# Fitting a nanobody to a charged, aromatic face of acylphosphatase

This site on acylphosphatase from Eubacteriales posed a problem of mixed chemistry. Arginines lay among tyrosines, a histidine and a phenylalanine, beside a glycine-rich loop with accessible backbone. A binder had to cover greasy surfaces without stranding the polar groups between them.

Target sequence: MVIRKHYYVDGRVQGVGFRYRAYYVAQNYGLTGYAINLDDGRVELEVQGEQALVDSFLDKVEEGHFIRIDSFEARSMPVNPDDNQFYID

Starting nanobody (VHH), 117 residues: QVQLQESGGGLVQPGGSLRLSCAASGSFSSRFVMGWYRQAPGKQRELVAAIDPEGDTDYADSVKGRFTISRDNAKNTVYLQMNSLKPEDTAVYYCTAFNFFSDESYWGQGTQVTVSS

A model of the two together, with the target as the first chain:
């Protein structure tokens, strides 16, 4: 089942390779979406794909050596069938 | 295989400064997050500072405003400028790197920093 989620992620998530790791995990899991740094120190991301992989996404990203997720806000989103990339900014 | 070699540790008086260097060699890539961890006797290893390939940084609260991390991608080297040193900064400092294209992490052997009268 394909799902899409939107997150705001707080913690040790900027300057520590979070967006680059998110890209790597997304490529390996076949997920689409994006990750961007916000001015308030959080990362905004959306991930779309197979439900079990979307649901495990943040845990896999947090395996990154320097990354620590302290909290996040999650929201379900409509699937976008035209979305075929994961990008970072 | 990436190898990390630290230098610049030593004995310094409170209020003094040291600059640590970490040279990376082997199959190193500028796609690594680089940083410093430290471990004092009887304590767990803790993050001091990290820097990503774009130069964005993160610091432990206990060192903010006193320590500065930087990297020179042309030399494959990361630096830690440590100012206003306190006895509480006494620890072994480890250079470390993480390849975000893989789950590979690398550690140096550590360099001792001792802040004492």
């Amino acid at each position: 089942m394909v799902i899409r989620k939107h997150y705001y992620v707080d913690g040790r998530v900027q300057g520590v390779g979070f967006r680059y790791r998110a890209y790597y995990v997304a490529q390996n899991y076949g997920l689409t979406g994006y990750a961007i740094n916000l001015d308030d120190g959080r990362v905004e991301l959306e991930v779309q794909g197979e439900q079990a992989l979307v649901d495990s996404f943040l845990d896999k990203v947090e395996e990154g050596h320097f990354i620590r997720i302290d909290s996040f806000e999650a929201r379900s989103m409509p699937v976008n069938p035209d979305d075929n990339q994961f990008y970072i900014d | 295989q990436v190898q990390l070699q630290e230098s610049g540790g030593g004995l310094v008086q409170p209020g003094g400064s040291l600059r640590l260097s970490c040279a990376a060699s082997g199959s190193f890539s500028s796609r690594f997050v680089m940083g410093w961890y430290r471990q004092a006797p009887g304590k767990q290893r803790e993050l001091v500072a990290a820097i990503d390939p774009e130069g964005d940084t993160d610091y432990a609260d206990s060192v903010k405003g006193r320590f500065t991390i930087s990297r020179d991608n042309a030399k494959n080297t990361v630096y830690l400028q440590m100012n206003s040193l306190k006895p509480e900064d006494t620890a072994v400092y480890y250079c470390t790197a993480f390849n975000f294209f893989s789950d590979e992490s690398y550690w140096g052997q550590g360099t001792q920093v001792t802040v004492s009268s």

Nothing was measured in a laboratory: every structure and every effect came from a computational model. Numbering runs sequentially along each chain, rather than by an antibody scheme. All edits were in the binder, and each variant was compared with the template, the best design up to that point.

## 1. Position 57

The edit was T to L at position 57, in CDR2, where threonine only grazed target Q14 and G15. The modelled interaction got weaker, and the template was kept. Leucine reached those residues no better, so the contacts did not explain the loss.

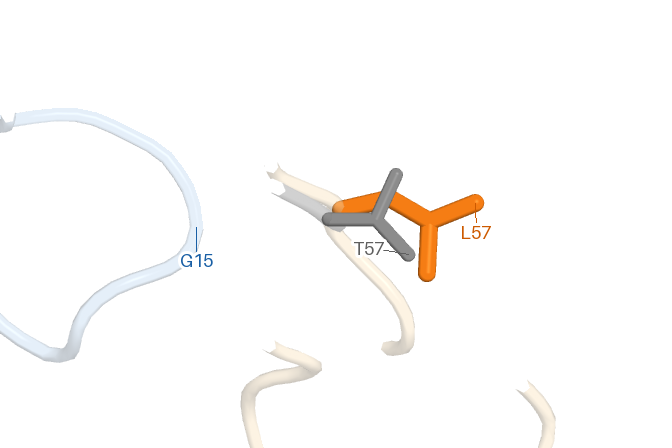
T to L at position 57 near target G15, with the old side chain gray, the new one orange and target residues blue. The close-ups each come from a single predicted structure, whose polar contacts are dashed; the text follows the consensus of the predictions, so the two can differ.

## 2. Position 105

S to T at position 105 altered a CDR3 residue resting against target H65. Predicted binding was essentially unchanged, and the edit was not kept. Threonine held the same contact, and binder Y37 also settled against that histidine. The extra methyl group seemed merely tolerated.

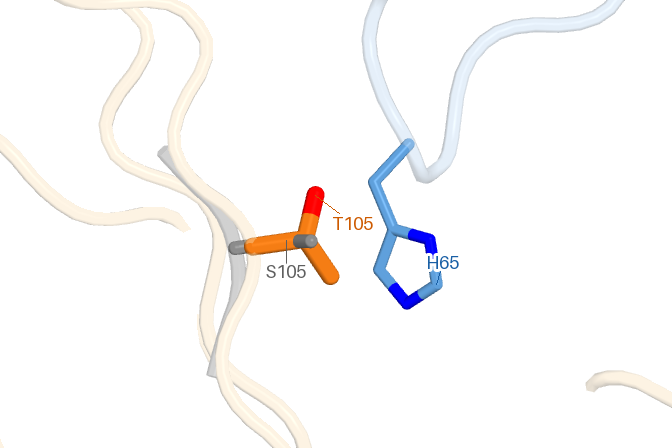
S to T at position 105, with target H65.

## 3. Position 100

F to Y at position 100 added a hydroxyl to a CDR3 ring lying against target Y20 and R21. The edit was computed to be neutral, so phenylalanine stayed. Tyrosine touched the same pair and gained no hydrogen bond, suggesting that its hydroxyl found no use.

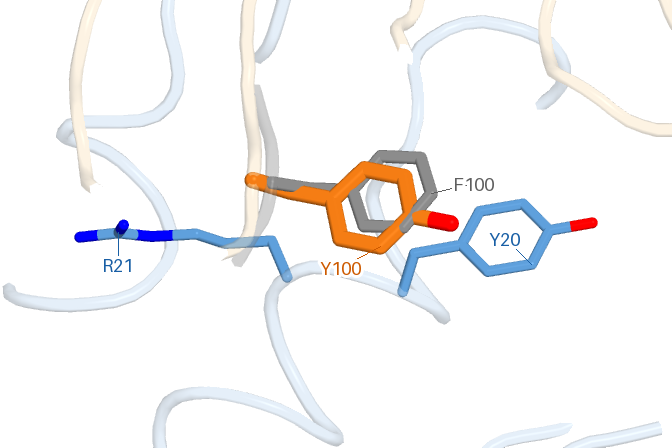
F to Y at position 100, with target Y20 and R21.

## 4. Positions 100 and 102

This variant combined F to R at position 100 with S to N at position 102. The phenylalanine had covered target Y20 and R21, while the serine brushed target R21 and Y24.

The pair was predicted to diminish binding and was dropped. R100 touched target Y20 and made a backbone-to-backbone hydrogen bond with R21, while binder N102 and D103 engaged target Y24. Binder E54 lost its hydrogen bond to target Y20, and S105 left target H65. A positive charge near target R21 may have been costly, but neither edit was isolated.

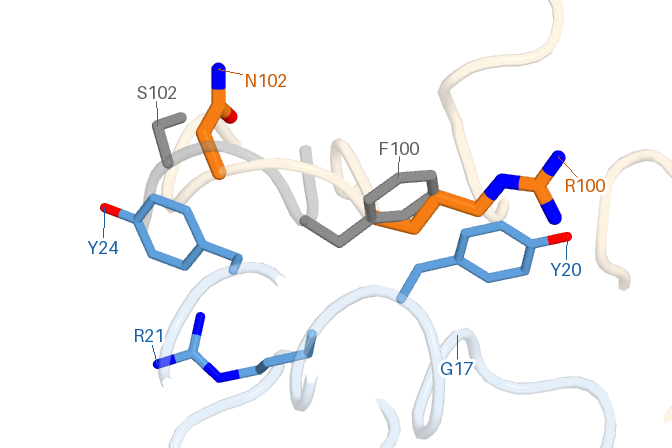
F to R at position 100 and S to N at position 102, with target G17, Y20, R21 and Y24.

## 5. Positions 33 and 100

V to I at position 33 was paired with F to L at position 100. The CDR1 valine had sat against target V16 and F66, and the phenylalanine against target Y20 and R21.

By the model, this variant was less likely to bind, and the template stood. Isoleucine kept both partners, whereas leucine exchanged target R21 for G17. Either poorer coverage of the arginine or crowding at position 33 could have been responsible.

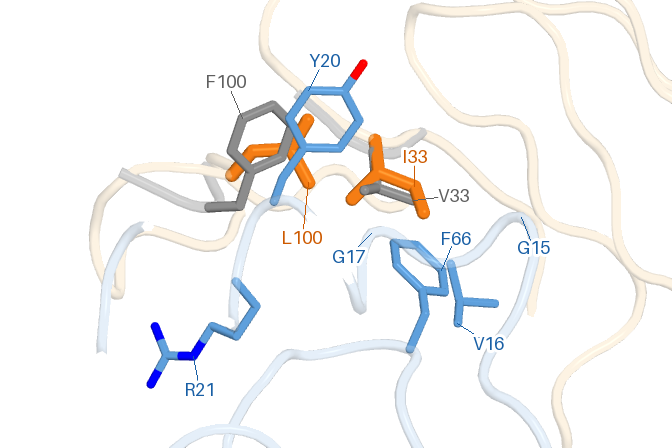
V to I at position 33 and F to L at position 100, with target G15, V16, G17, Y20, R21 and F66.

## 6. Position 58

D to M at position 58 removed a CDR2 charge that lay against target R12 without forming a salt bridge. The modelled interaction held level, and aspartate was retained. Methionine reached target V16 as well as R12. The negative charge therefore appeared dispensable.

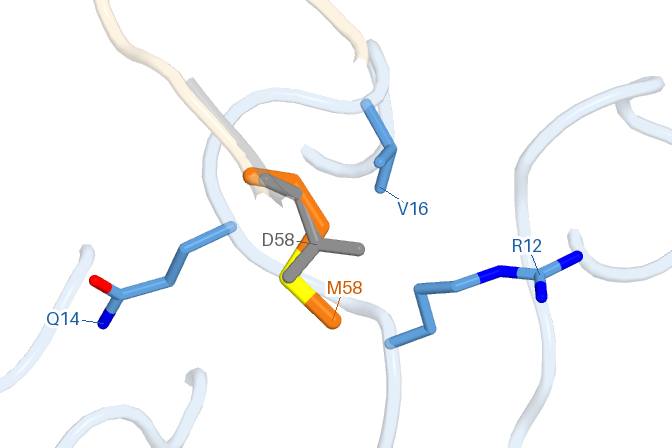
D to M at position 58, with target R12, Q14 and V16.

## 7. Position 58

D to E at position 58 lengthened the acid beside target R12 by one carbon. Predicted binding hardly moved, leaving the template in place. Glutamate touched target R12 and V16 but formed no salt bridge. Proximity to an arginine evidently did not guarantee an ion pair.

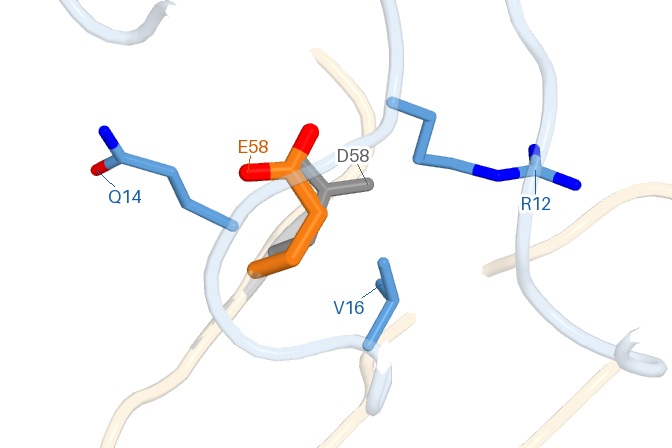
D to E at position 58, with target R12, Q14 and V16.

## 8. Positions 33 and 98

The edits were V to T at position 33 and F to L at position 98. Valine had contacted target V16 and F66, and the CDR3 phenylalanine had spanned target R21, G64, H65 and F66.

Together they were computed to make little difference and were not adopted. Threonine preserved valine's contacts, and leucine kept all but target H65. Binder T96 and S105 also stopped pressing on that histidine, while binder Y37 moved against it and D103 met target Y24. These gains may have offset the losses.

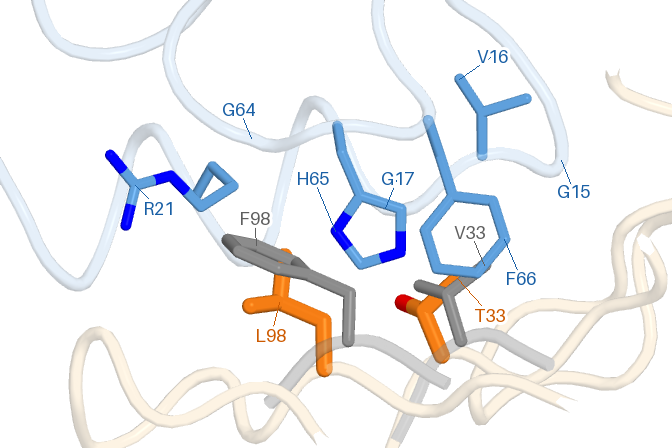
V to T at position 33 and F to L at position 98, with target G15, V16, G17, R21, G64, H65 and F66.

## 9. Positions 52 and 102

D to K at position 52 came with S to R at position 102. The CDR2 aspartate had rested on target G15 and Y20, and the serine had lightly touched target R21 and Y24.

The combination was computed to be unfavorable and was discarded. K52 left target Y20, lay along G15 and V16, and hydrogen-bonded to the Q14 backbone. R102 only skimmed target Y24. Binder D58 gained a salt bridge to target R12, but binder V33, E54 and F98 each lost an interaction. Added positive charge plausibly suited this arginine-rich face poorly.

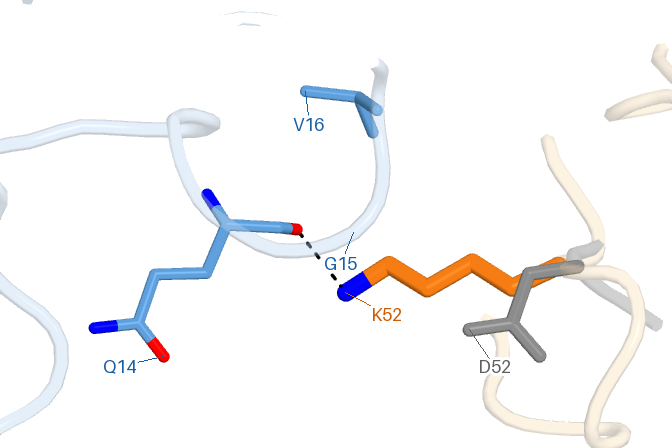
D to K at position 52, with the old binder laid onto the new pose and target Q14, G15 and V16 drawn.

## 10. Position 96

T to P at position 96 replaced a CDR3 residue that hydrogen-bonded to target H65 and nestled against H65 and F66. The modelled interaction weakened, so threonine remained.

Proline, which cannot donate a hydrogen bond, kept only a faint contact with target F66. Binder F98 lost target R21 and G64, and S105 lost target H65. Despite small gains elsewhere, the edit seemed to unsettle the base of CDR3.

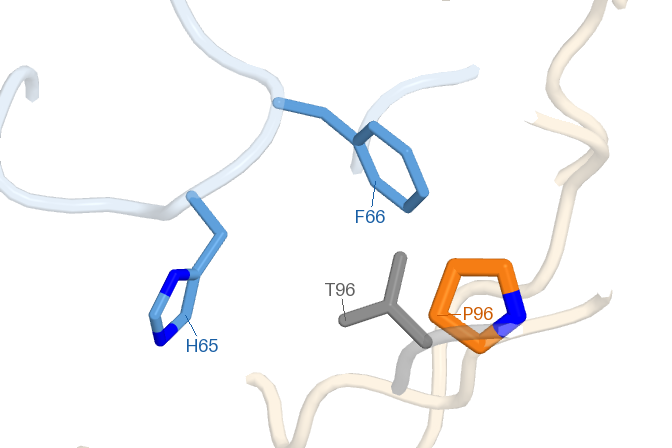
T to P at position 96, with target H65 and F66.

## 11. Position 100

F to P at position 100 exchanged the aromatic ring on target Y20 and R21 for a smaller ring joined to the backbone. This edit was predicted to boost binding, and the variant became the template.

Proline touched the same two residues, so the contacts alone did not explain the gain. It may have held CDR3 in a suitable shape, a restraint that phenylalanine, tyrosine, arginine and leucine could not supply.

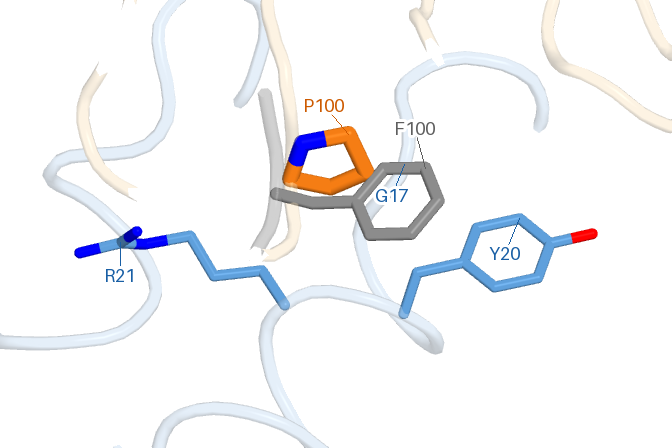
F to P at position 100, with target G17, Y20 and R21.

## 12. Positions 58 and 105

D to Y at position 58 was combined with S to A at position 105. In the new template, the aspartate touched target R12 and V16, and the serine touched target H65.

The modelled interaction got stronger, and both edits were carried forward. Each new residue kept its predecessor's partners. Binder D56 gained a hydrogen bond to target N37, while A50 drew away from target F66. Tyrosine can lie flat against arginine, and alanine has no hydroxyl to bury, but the credit could not be divided.

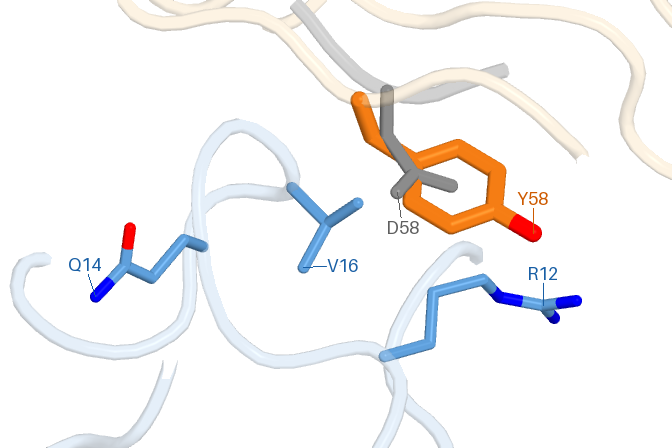
D to Y at position 58, with target R12, Q14 and V16.

## 13. Position 54

E to S at position 54 shortened a CDR2 residue that formed a salt bridge with target R19, and both leaned on and hydrogen-bonded to target Y20. The edit was computed to be favorable and entered the template.

Serine gave up the salt bridge but hydrogen-bonded to target Y20 through both backbone and side chain. Binder D52 and D56 paired with target R19 in this design, so a third acid was probably unnecessary. A short polar residue seemed a better match for the tyrosine.

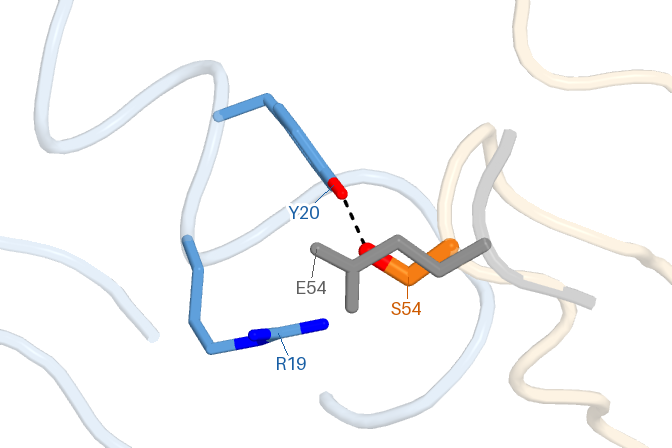
E to S at position 54, with target R19 and Y20.

## 14. Positions 31 and 33

This variant carried R to D at position 31 and V to T at position 33, both in CDR1. The arginine had no lasting contact with the target, while the valine met target V16 and F66.

Predicted binding stayed about the same, as did the template. D31 grazed target Y24, and T33 added target G17 to valine's partners. Binder Y37 and P100 gained hydrogen bonds while S54 and F101 each lost one, apparently an even trade.

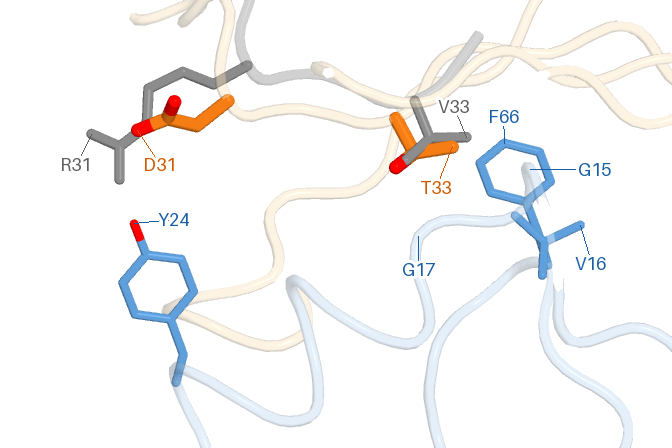
R to D at position 31 and V to T at position 33, with target G15, V16, G17, Y24 and F66.

## 15. Position 32

F to A at position 32 removed a CDR1 ring that did not consistently touch the target. By the model, the variant was less likely to bind, and it was set aside.

Alanine made no regular contact either. Binder A50 regained target F66, but S102 lost its backbone hydrogen bond to target R21. The phenylalanine may have supported the binding loops from within the nanobody.

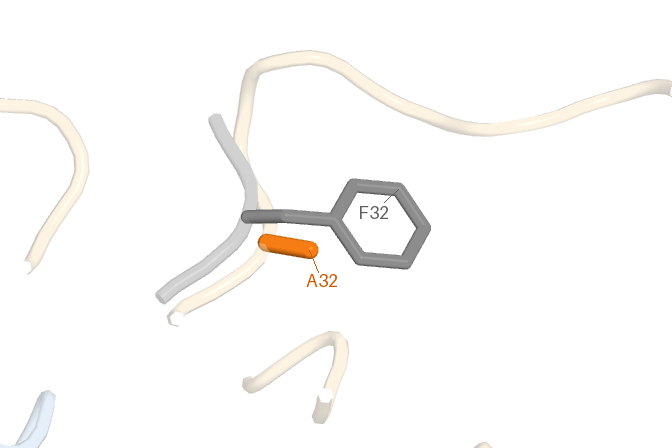
F to A at position 32, with no target residue close enough to be drawn.

## 16. Position 58

Y to N at position 58 put a small amide in place of the ring on target R12 and V16. The computed effect was neutral, and tyrosine stayed.

Asparagine lost target R12, kept V16 and hydrogen-bonded to the Q14 backbone, while binder A50 returned to target F66. As with methionine and glutamate, different chemistry was accommodated, which cautioned against crediting tyrosine alone for the gain in variant 12.

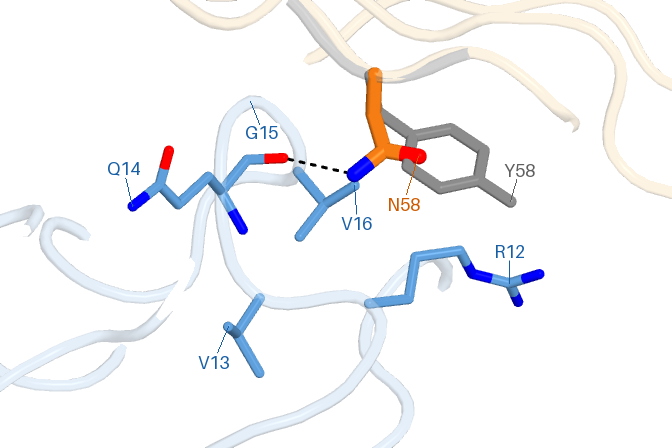
Y to N at position 58, with target R12, V13, Q14, G15 and V16.

## 17. Position 102

S to V at position 102 altered a residue whose backbone now hydrogen-bonded to target R21. The edit was predicted to diminish binding and was not retained.

Valine lost that bond and only brushed target Y24. Hydrogen bonds from binder T96 to target H65 and from the F101 backbone to target Y24 also disappeared. A larger side chain may have distorted the loop, consistent with the paired variants carrying asparagine or arginine here.

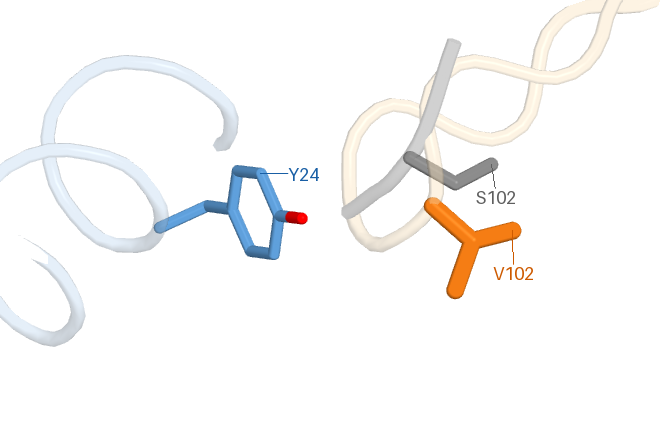
S to V at position 102, with target Y24.

## 18. Positions 56 and 98

D to Y at position 56 accompanied F to Y at position 98. The aspartate had formed a salt bridge with target R19 and a hydrogen bond with target N37. The phenylalanine had covered target R21, G64, H65 and F66.

The modelled interaction was little changed, and neither edit was kept. Y56 rested on target R19 and N37 without those polar bonds. Y98 hydrogen-bonded to target R21 and retained the other three contacts, while binder S102 lost its bond to that arginine. Gains and losses may have cancelled.

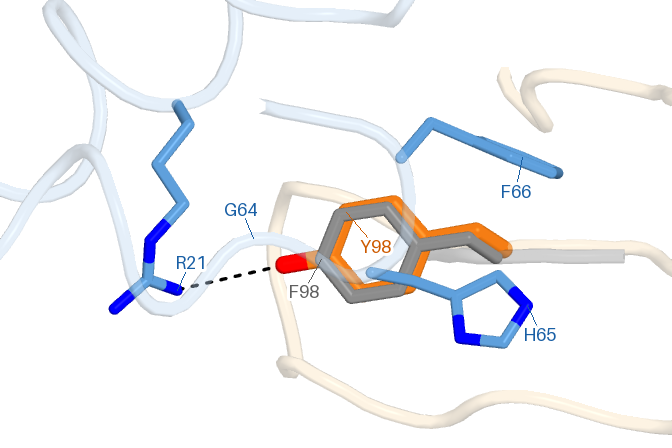
F to Y at position 98, with target R21, G64, H65 and F66.

## 19. Positions 54 and 56

S to P at position 54 was paired with D to H at position 56. Serine had made two hydrogen bonds to target Y20, and aspartate had bonded to target R19 and N37.

The modelled interaction became far weaker, and the variant was rejected. Proline touched target Y20 without hydrogen bonding, and histidine scarcely reached target G15 and R19. Binder D52 lost its salt bridge to target R19, and both D52 and P53 came away from target Y20. Gains at target H65 did not compensate. The CDR2 network appeared to unravel, though neither edit could be blamed alone.

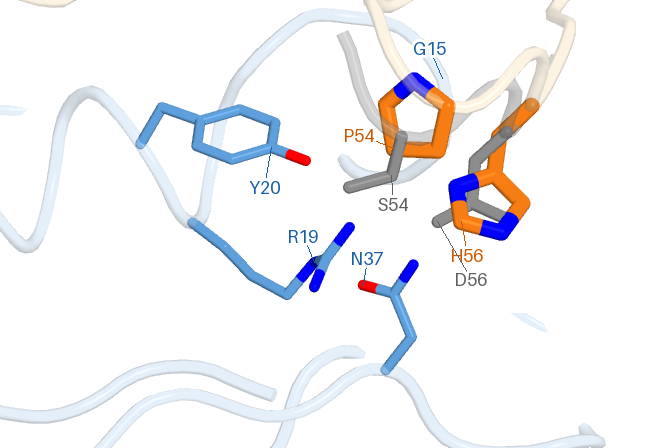
S to P at position 54 and D to H at position 56, with target G15, R19, Y20 and N37.

## The best design and what the target wanted

Variant 13 was the best overall, carrying S54, Y58, P100 and A105. Its modelled interaction was far stronger than the starting design's, and its interface was predicted with confidence.

Final sequence: QVQLQESGGGLVQPGGSLRLSCAASGSFSSRFVMGWYRQAPGKQRELVAAIDPSGDTYYADSVKGRFTISRDNAKNTVYLQMNSLKPEDTAVYYCTAFNPFSDEAYWGQGTQVTVSS

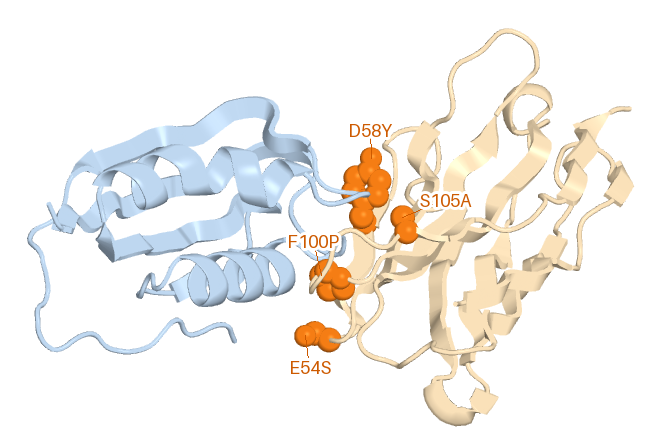
The whole final complex, with the target pale blue, the binder pale orange and side chains that differ from the start as orange spheres.

The predictions favored a largely hydrophobic cradle for target H65 and F66, built from binder V33, Y37, L47, F98, A105 and W107, with T96 supplying a hydrogen bond. Along the target helix bearing Y20, R21 and Y24, they favored a rigid P100, an aromatic F101 and a small S102, with D103 pairing with the arginine. In CDR2, the preferred arrangement placed acids at 52 and 56 against target R19 and a short hydrogen-bonding residue at 54 against target Y20. Position 58 accepted varied chemistry.

The predictions argued against proline at 96, larger residues at 102, leucine at 57 and removing the ring at 32. Paired edits also cautioned against adding positive charge to the contacting loops, or stripping the polar bonds from positions 54 and 56 together.